# Fitting a minibinder to muconolactone Delta-isomerase

How does a small helical protein grip a surface that mixes exposed loop backbone, nonpolar side chains and positive charges? This site on muconolactone Delta-isomerase poses that problem: covering nonpolar groups is generally favorable, but polar groups stripped of water need new partners.

Target sequence: MEFLVRQENRMPVMPAEEAARIKAAEREYAQQLRDRGILRRLWRVPGTRTAIGWYEADDATELHDVLSGLPTFPWQTITVEALATHPQEQPLRRE

Starting binder, 94 residues: SEEFYDLGEKSKYYIKVLKKMLETVEDKTLRGAIQALIYLLENGLISEERIKALRAFVVAYAEKEGLEDDEAVDALMNILFEIEEIIEEMKAAQ

The predicted pose of the binder on its target:
């Protein structure tokens, strides 16, 4: 299943070394999701703390497990839209 | 009229963080923005209007220069967002 995920990250101000460790861990975690084909694409909404991601997961439970595993998950406000295949994505029949 | 907010001990903390950033930030415009925020914090001139204006300036500069992923921009934006949250909490308590 495919999902459009909006994540506002309210990570608090903290010492630079601590922030760098958390950001590095999150970058590594996100790379693992890309390698597994779960994180398909990620955008930043300019001028905000919000990212929009295109995720692929077997179901909502797997998506929840994936998102809850993010190092910054406790500071995120997340909205999710499940996406179905649009009929116009199906190839036209050959005659 | 413009309303100023006393951030208490958080002002001292933010000034410390911002001064530490000045040790490594070389971009003249970002340094100017950091110094402006230090000035507002040190002089009790923190208002919703000034903080939003400074954040908008940083956003516009970062977009113009392709600095959206810059560590200093990210750190400065986090401080500005957190100050705005404190202001919102103080307004809600009124």
């Amino acid at each position: 299943m495919e999902f459009l995920v909006r994540q506002e990250n309210r990570m608090p101000v903290m010492p630079a070394e601590e922030a760098a460790r958390i950001k590095a861990a999150e970058r590594e975690y996100a790379q693992q999701l890309r390698d597994r084909g779960i994180l398909r694409r990620l955008w930043r909404v300019p001028g905000t703390r919000t990212a929009i991601g295109w995720y692929e997961a077997d179901d909502a439970t797997e998506l929840h497990d994936v998102l809850s595993g993010l190092p910054t998950f406790p500071w995120q406000t997340i909205t999710v839209e499940a996406l179905a295949t649009h009929p116009q994505e199906q190839p036209l029949r050959r005659e | 009229s413009e309303e100023f907010y006393d951030l208490g001990e958080k002002s001292k903390y933010y000034i410390k963080v911002l001064k530490k950033m000045l040790e490594t930030v070389e971009d003249k415009t970002l340094r100017g923005a950091i110094q402006a925020l230090i000035y507002l914090l040190e002089n009790g001139l923190i208002s919703e209007e000034r903080i939003k204006a400074l954040r908008a300036f940083v956003v516009a500069y970062a977009e113009k220069e392709g600095l959206e992923d810059d560590e200093a921009v990210d750190a400065l934006m986090n401080i500005l967002f957190e100050i705005e949250e404190i202001i919102e909490e103080m307004k809600a308590a009124q």

All structures and binding verdicts here are computed rather than measured. Each round makes one mutation in the parent, the best design so far.

## Round 1: A75Y

Q: Is the A75Y variant a stronger binder than the parent?

A: Yes, it is predicted to be far stronger, and becomes the parent. Ala75, on binder helix 4, has no stable target contact. Tyrosine reaches across to hydrogen-bond with the target's Met14 backbone and rest against its Ala16, probably turning an idle position into an anchor.

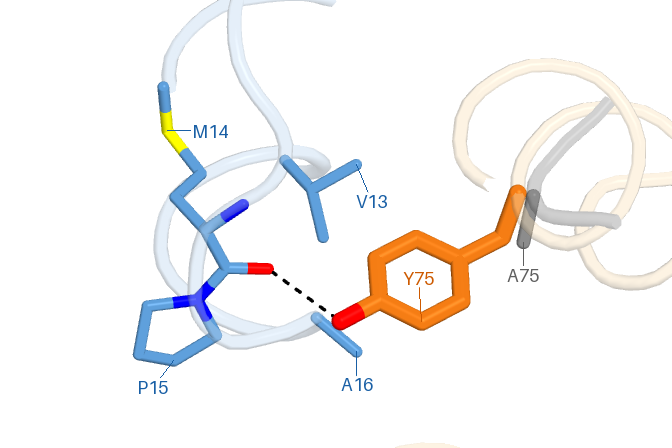
A75Y, with the old side chain gray, the new one orange and target residues Val13 to Ala16 blue. Dashes in these pictures mark polar contacts in a single prediction; the description keeps to bonds found in a majority of the models.

## Round 2: S11G

Q: How does S11G change affinity for the target?

A: Predicted affinity stays about the same, and the parent is kept. Neither serine nor glycine at this spot on binder helix 1 makes lasting contact with the target.

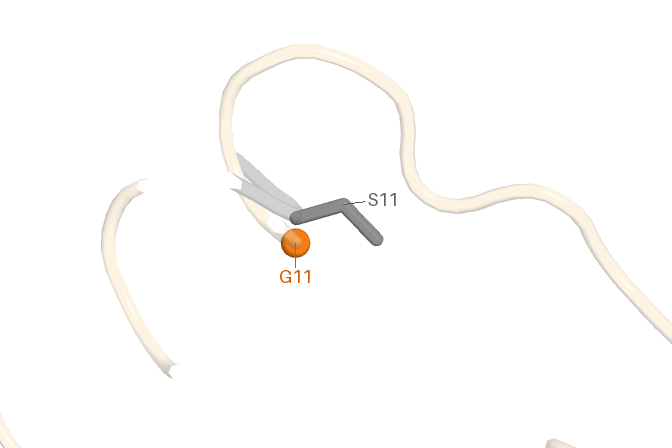
S11G, with no target residue near enough to draw.

## Round 3: Y75R

Q: Should I expect Y75R to leave binding intact, or change it?

A: Expect a change for the worse. Arginine keeps both the hydrogen bond to the target's Met14 backbone and the contact with its Ala16, so contacts alone don't explain the loss. Perhaps a flexible chain costs more to hold still than a ring.

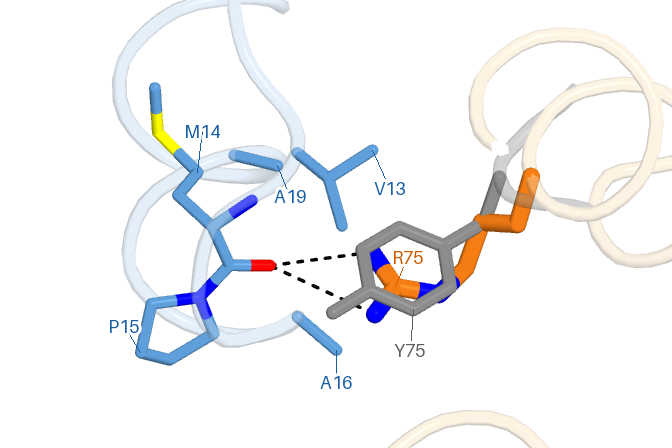
Y75R beside target Val13 to Ala16 and Ala19.

## Round 4: F81V

Q: True or false: the F81V variant binds less tightly than the parent.

A: True, far less tightly in the prediction. Phe81, on binder helix 4, lies against target Thr48 and Arg49, while the smaller valine reaches only Arg49. Binder Asn78 also loses its hydrogen bond to the target's Met11 backbone. New contacts elsewhere, with target Gly47 and Val13, apparently cannot compensate.

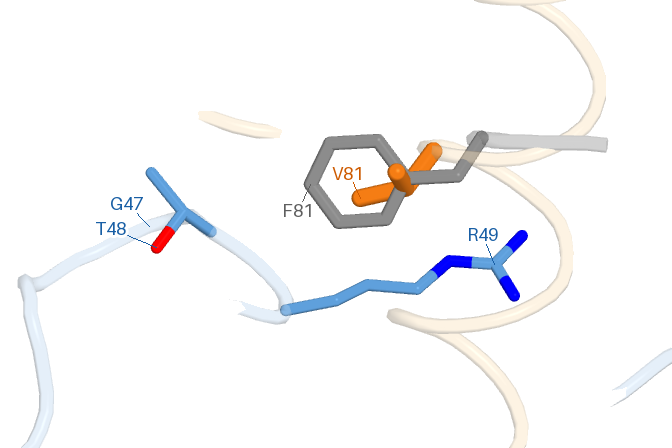
F81V beside target Gly47, Thr48 and Arg49.

## Round 5: E82F

Q: Could you help me check whether the E82F version is a better binder than the parent?

A: They are predicted to be on par, so the parent stays. Glu82, on binder helix 4, touches target Val13 and hydrogen-bonds to its backbone. Phenylalanine gives up that bond but spreads along target Arg10 to Val13, plausibly an even trade.

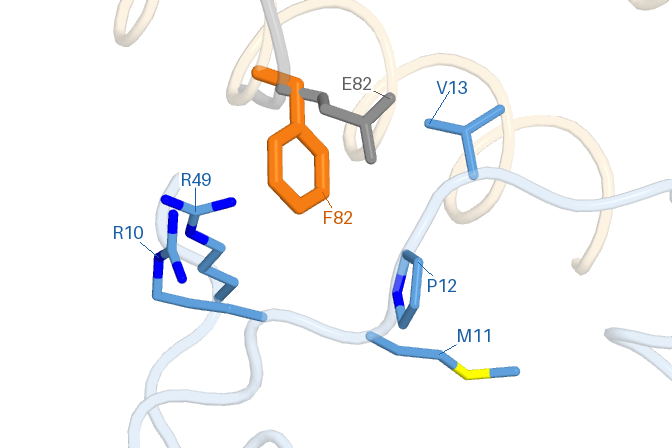
E82F beside target Arg10 to Val13 and Arg49.

## Round 6: Y13L

Q: Is the Y13L variant a stronger binder?

A: No, it is predicted to be weaker. Tyr13, on binder helix 1, only grazes target Val13 to Pro15, whereas leucine settles against Val13 and Pro15. Meanwhile, binder Tyr75 exchanges target Ala16 for Ala19. That shift may matter, but the contacts offer no clear cause.

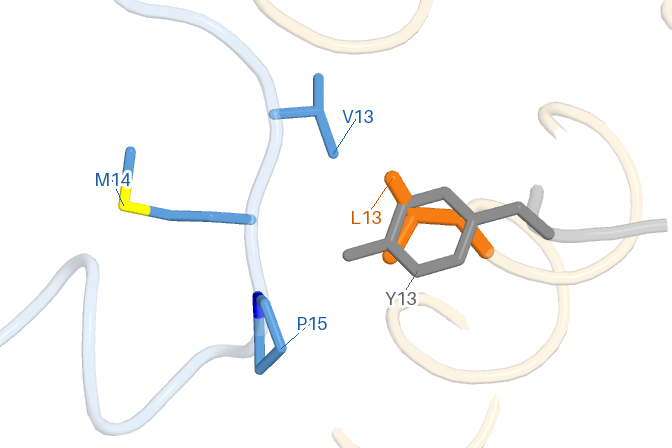
Y13L beside target Val13, Met14 and Pro15.

## Round 7: E82L

Q: How does E82L change affinity for the target?

A: It sharply lowers predicted affinity. Leucine loses both the packing and the backbone hydrogen bond at target Val13, touching only target Pro12. Unlike phenylalanine, it seems to cover too little of the loop to repay the lost bond.

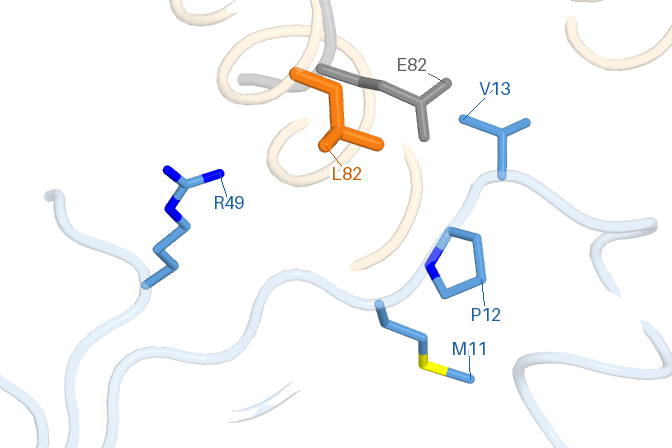
E82L beside target Met11 to Val13 and Arg49.

## Round 8: F81W

Q: Should I expect F81W to leave binding intact, or change it?

A: Expect it to weaken. Tryptophan meets target Thr48 and Arg49 just as phenylalanine does, so no missing contact explains this. With valine also losing, phenylalanine's size and shape may simply fit best.

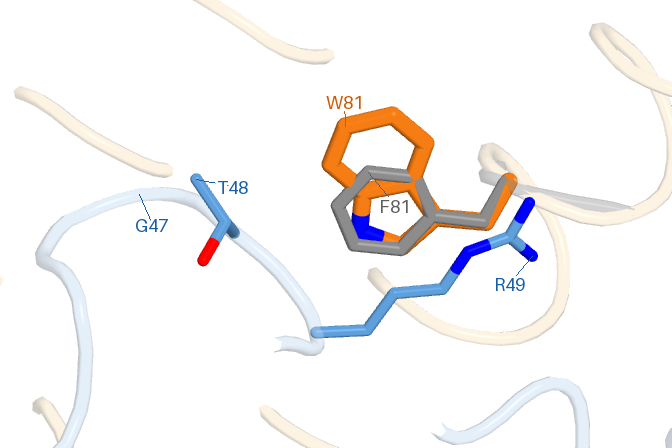
F81W beside target Gly47, Thr48 and Arg49.

## Round 9: N78V

Q: True or false: the N78V variant binds less tightly than the parent.

A: True, its modelled binding is weaker. Asn78, on binder helix 4, hydrogen-bonds to the target's Met11 backbone. Valine leans on target Val13 instead, and having no amide, probably leaves that backbone group without a partner.

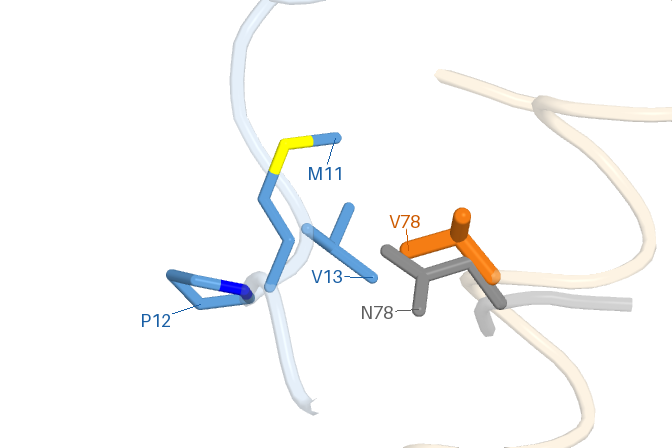
N78V beside target Met11, Pro12 and Val13.

## Round 10: Y14I

Q: Would you check whether the Y14I version binds better than the parent?

A: It is predicted to be a poorer binder. Tyr14, on binder helix 1, rests against target Val13, while the shorter isoleucine makes no lasting contact. Binder Glu82 also loses its hydrogen bond to that valine's backbone, suggesting that the ring supports neighboring interactions.

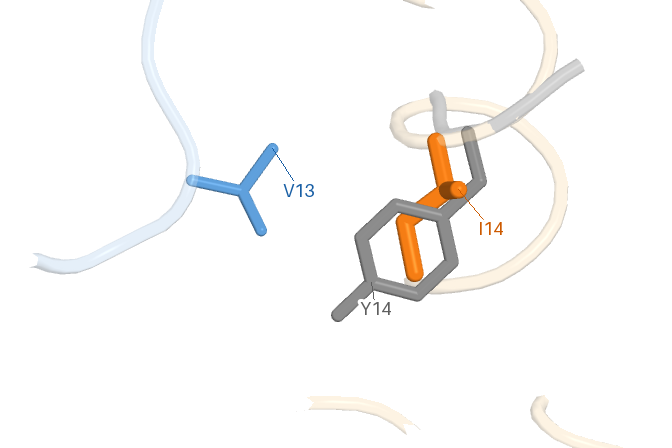
Y14I beside target Val13.

## Round 11: E85K

Q: Is the E85K variant a stronger binder?

A: No, it is computed to be far weaker. Glu85, on binder helix 4, forms salt bridges with target Arg10 and Arg49. Lysine loses both, and its positive charge is probably repelled. A new hydrogen bond from binder Arg55 to the target's Gly47 backbone does not rescue it.

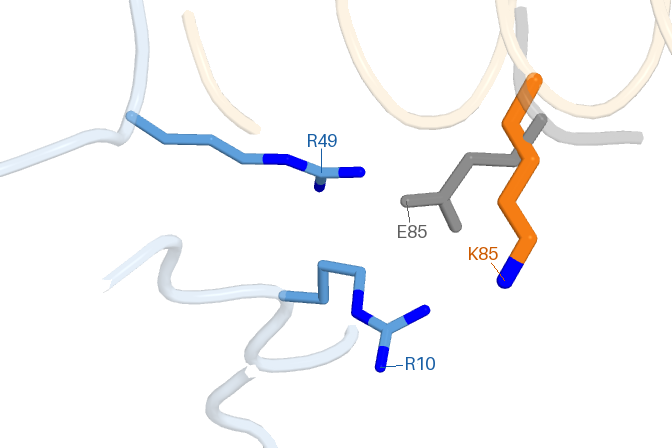
E85K beside target Arg10 and Arg49.

## Round 12: E71N

Q: How does E71N change affinity for the target?

A: It raises predicted affinity, making A75Y/E71N the parent. Glu71, on binder helix 4, merely brushes target Ala20, but asparagine hydrogen-bonds to target Lys23. The adjoining binder loop engages too: its Asp69 gains a salt bridge and a backbone hydrogen bond with that lysine, and its Glu68 gains a backbone hydrogen bond to target Arg44. The benefit may come from this whole network.

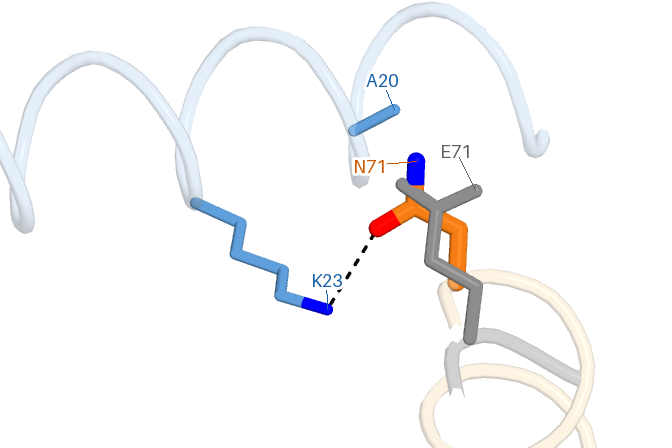
E71N beside target Ala20 and Lys23.

## Round 13: Y75F

Q: Should I expect Y75F to leave binding intact, or change it?

A: Expect a change for the worse. In this parent, binder Tyr75 contacts target Val13 to Ala16 and Ala19, and hydrogen-bonds to the Met14 backbone. Phenylalanine keeps only the Val13 and Ala16 contacts. The hydroxyl therefore seems both to supply a bond and to seat the ring.

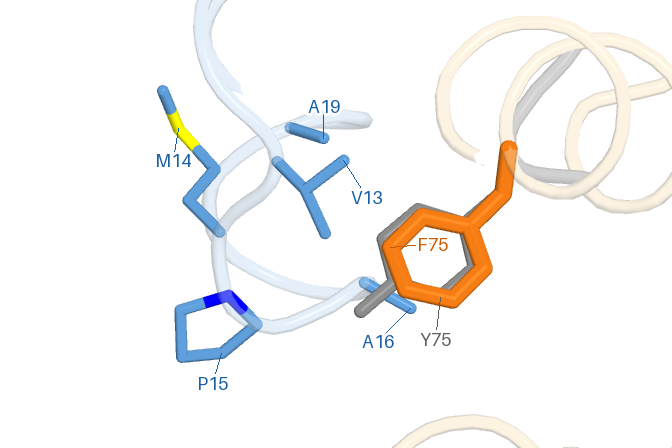
Y75F beside target Val13 to Ala16 and Ala19.

## Round 14: Y75I

Q: True or false: the Y75I variant binds less tightly than the parent.

A: True, and the predicted loss is large. Isoleucine has neither ring nor hydroxyl and touches only target Ala16, so it probably lacks the reach to span the loop. Binder Tyr13 and Val17 gain contacts with target Val13 without making up the difference.

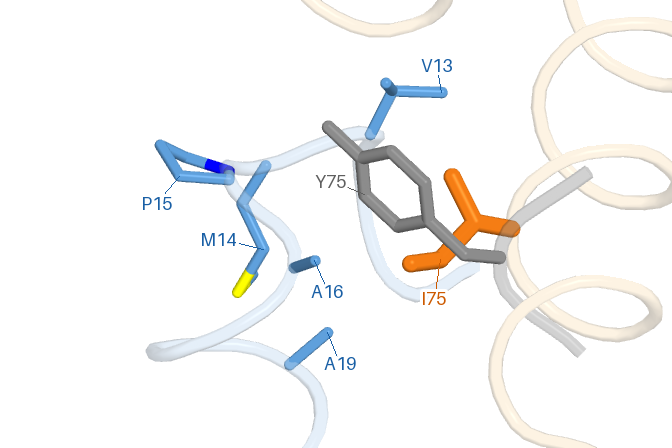
Y75I beside target Val13 to Ala16 and Ala19.

## Round 15: I79W

Q: I'd be grateful for a second opinion: is the I79W version a better binder than the parent?

A: No, it is predicted to be far poorer. Ile79, on binder helix 4, sits against target Val13. With tryptophan, the model finds no reliable binding arrangement, so crowding by the bulky ring is only a guess.

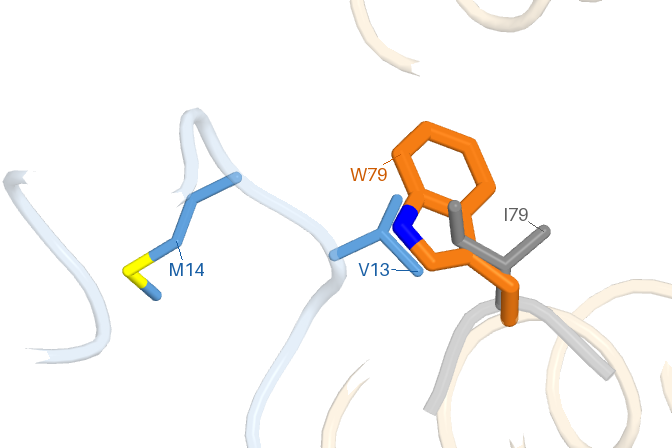
I79W beside target Val13 and Met14.

## Round 16: E85D

Q: Is the E85D variant a stronger binder?

A: Yes, it is predicted to be stronger, and A75Y/E71N/E85D becomes the parent. Aspartate bridges target Arg10 and Arg49 as glutamate does, leaving the gain unexplained by contacts. Its shorter chain may place the charge better or sacrifice less freedom on binding.

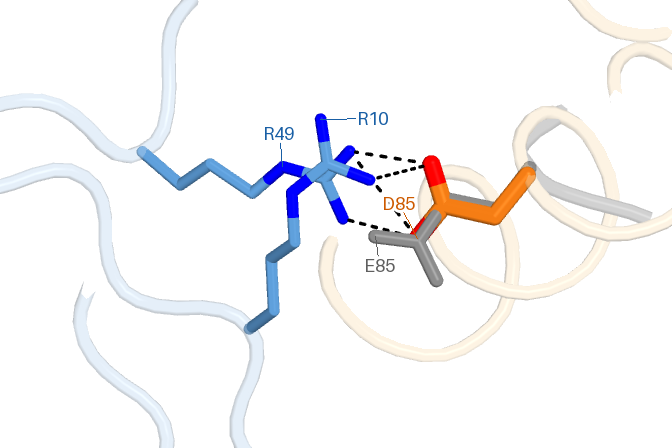
E85D beside target Arg10 and Arg49.

## Round 17: R55K

Q: How does R55K change affinity for the target?

A: Computed affinity is about unchanged, and the parent stays. Arg55, on binder helix 3, only skims target Gly47, and lysine holds no contact, so there is apparently little to lose.

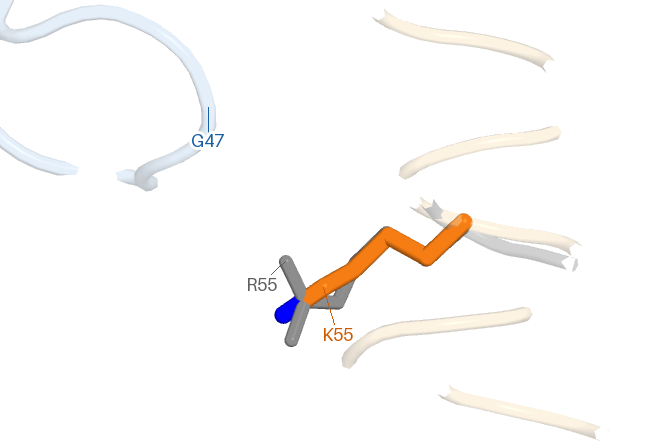
R55K beside target Gly47.

## Round 18: D85S

Q: Should I expect D85S to leave binding intact, or change it?

A: Expect it to weaken. Serine replaces the salt bridges to target Arg10 and Arg49 with a hydrogen bond to Arg49. A neutral hydroxyl seems a poor substitute for negative charge between arginines.

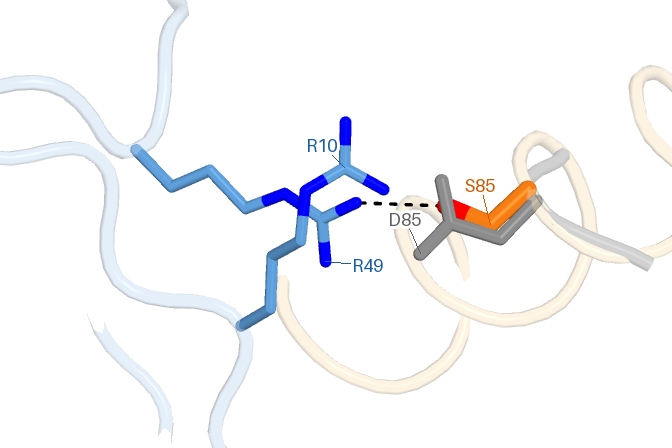
D85S beside target Arg10 and Arg49.

## Round 19: Y13F

Q: True or false: the Y13F variant binds less tightly than the parent.

A: True, according to the prediction. Binder Tyr13 rests on target Val13, and phenylalanine keeps that contact while adding target Met14. The contacts don't explain the loss, though both phenylalanine and leucine lack the hydroxyl, hinting that it matters.

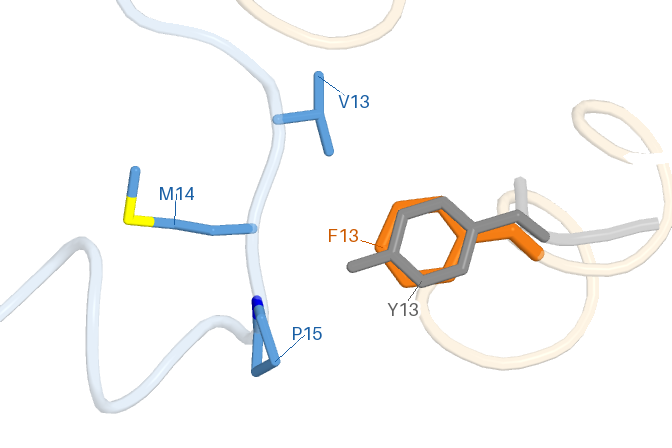
Y13F beside target Val13, Met14 and Pro15.

## A75Y/E71N/E85D and what the target wants

The best design overall carries A75Y/E71N/E85D. It is predicted to bind far better than the start, with a confidently modelled interface.

Final sequence: SEEFYDLGEKSKYYIKVLKKMLETVEDKTLRGAIQALIYLLENGLISEERIKALRAFVVAYAEKEGLEDDNAVDYLMNILFEIEDIIEEMKAAQ

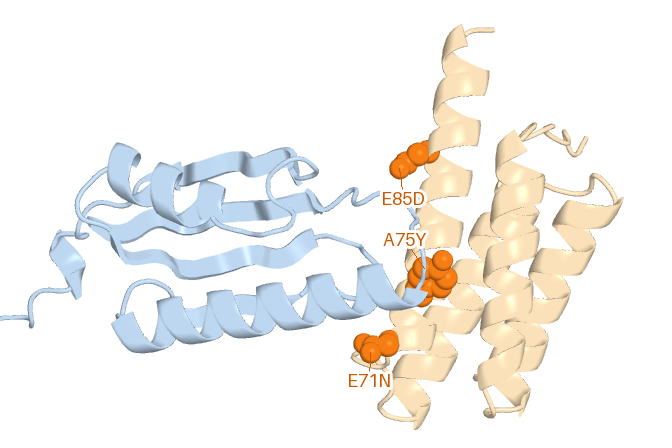
The whole final complex, with the target pale blue, the binder pale orange and side chains that differ from the start as orange spheres.

The predictions favor a binder whose helix 4 both covers the target's Arg10 to Pro15 loop and hydrogen-bonds to its backbone. On the binder, that means tyrosine at 75, asparagine at 78 and glutamate at 82, where phenylalanine's broader packing does about as well. Binder Tyr13, Tyr14 and Ile79 are best kept around target Val13, and binder Phe81 against target Thr48 and Arg49.

For the target's positive charges, the predictions favor well-placed partners. Binder position 85 wants an acid, preferably aspartate, between target Arg10 and Arg49. Near target Lys23, neutral Asn71 does better than glutamate, working alongside the binder's Asp69 and Asp74.

They disfavor a positive or neutral residue at binder position 85, losing the ring or hydroxyl at 75, tryptophan at 79 or 81, and branched aliphatic side chains in place of the interface's rings and backbone partners. Extra contacts alone do not guarantee better predicted binding.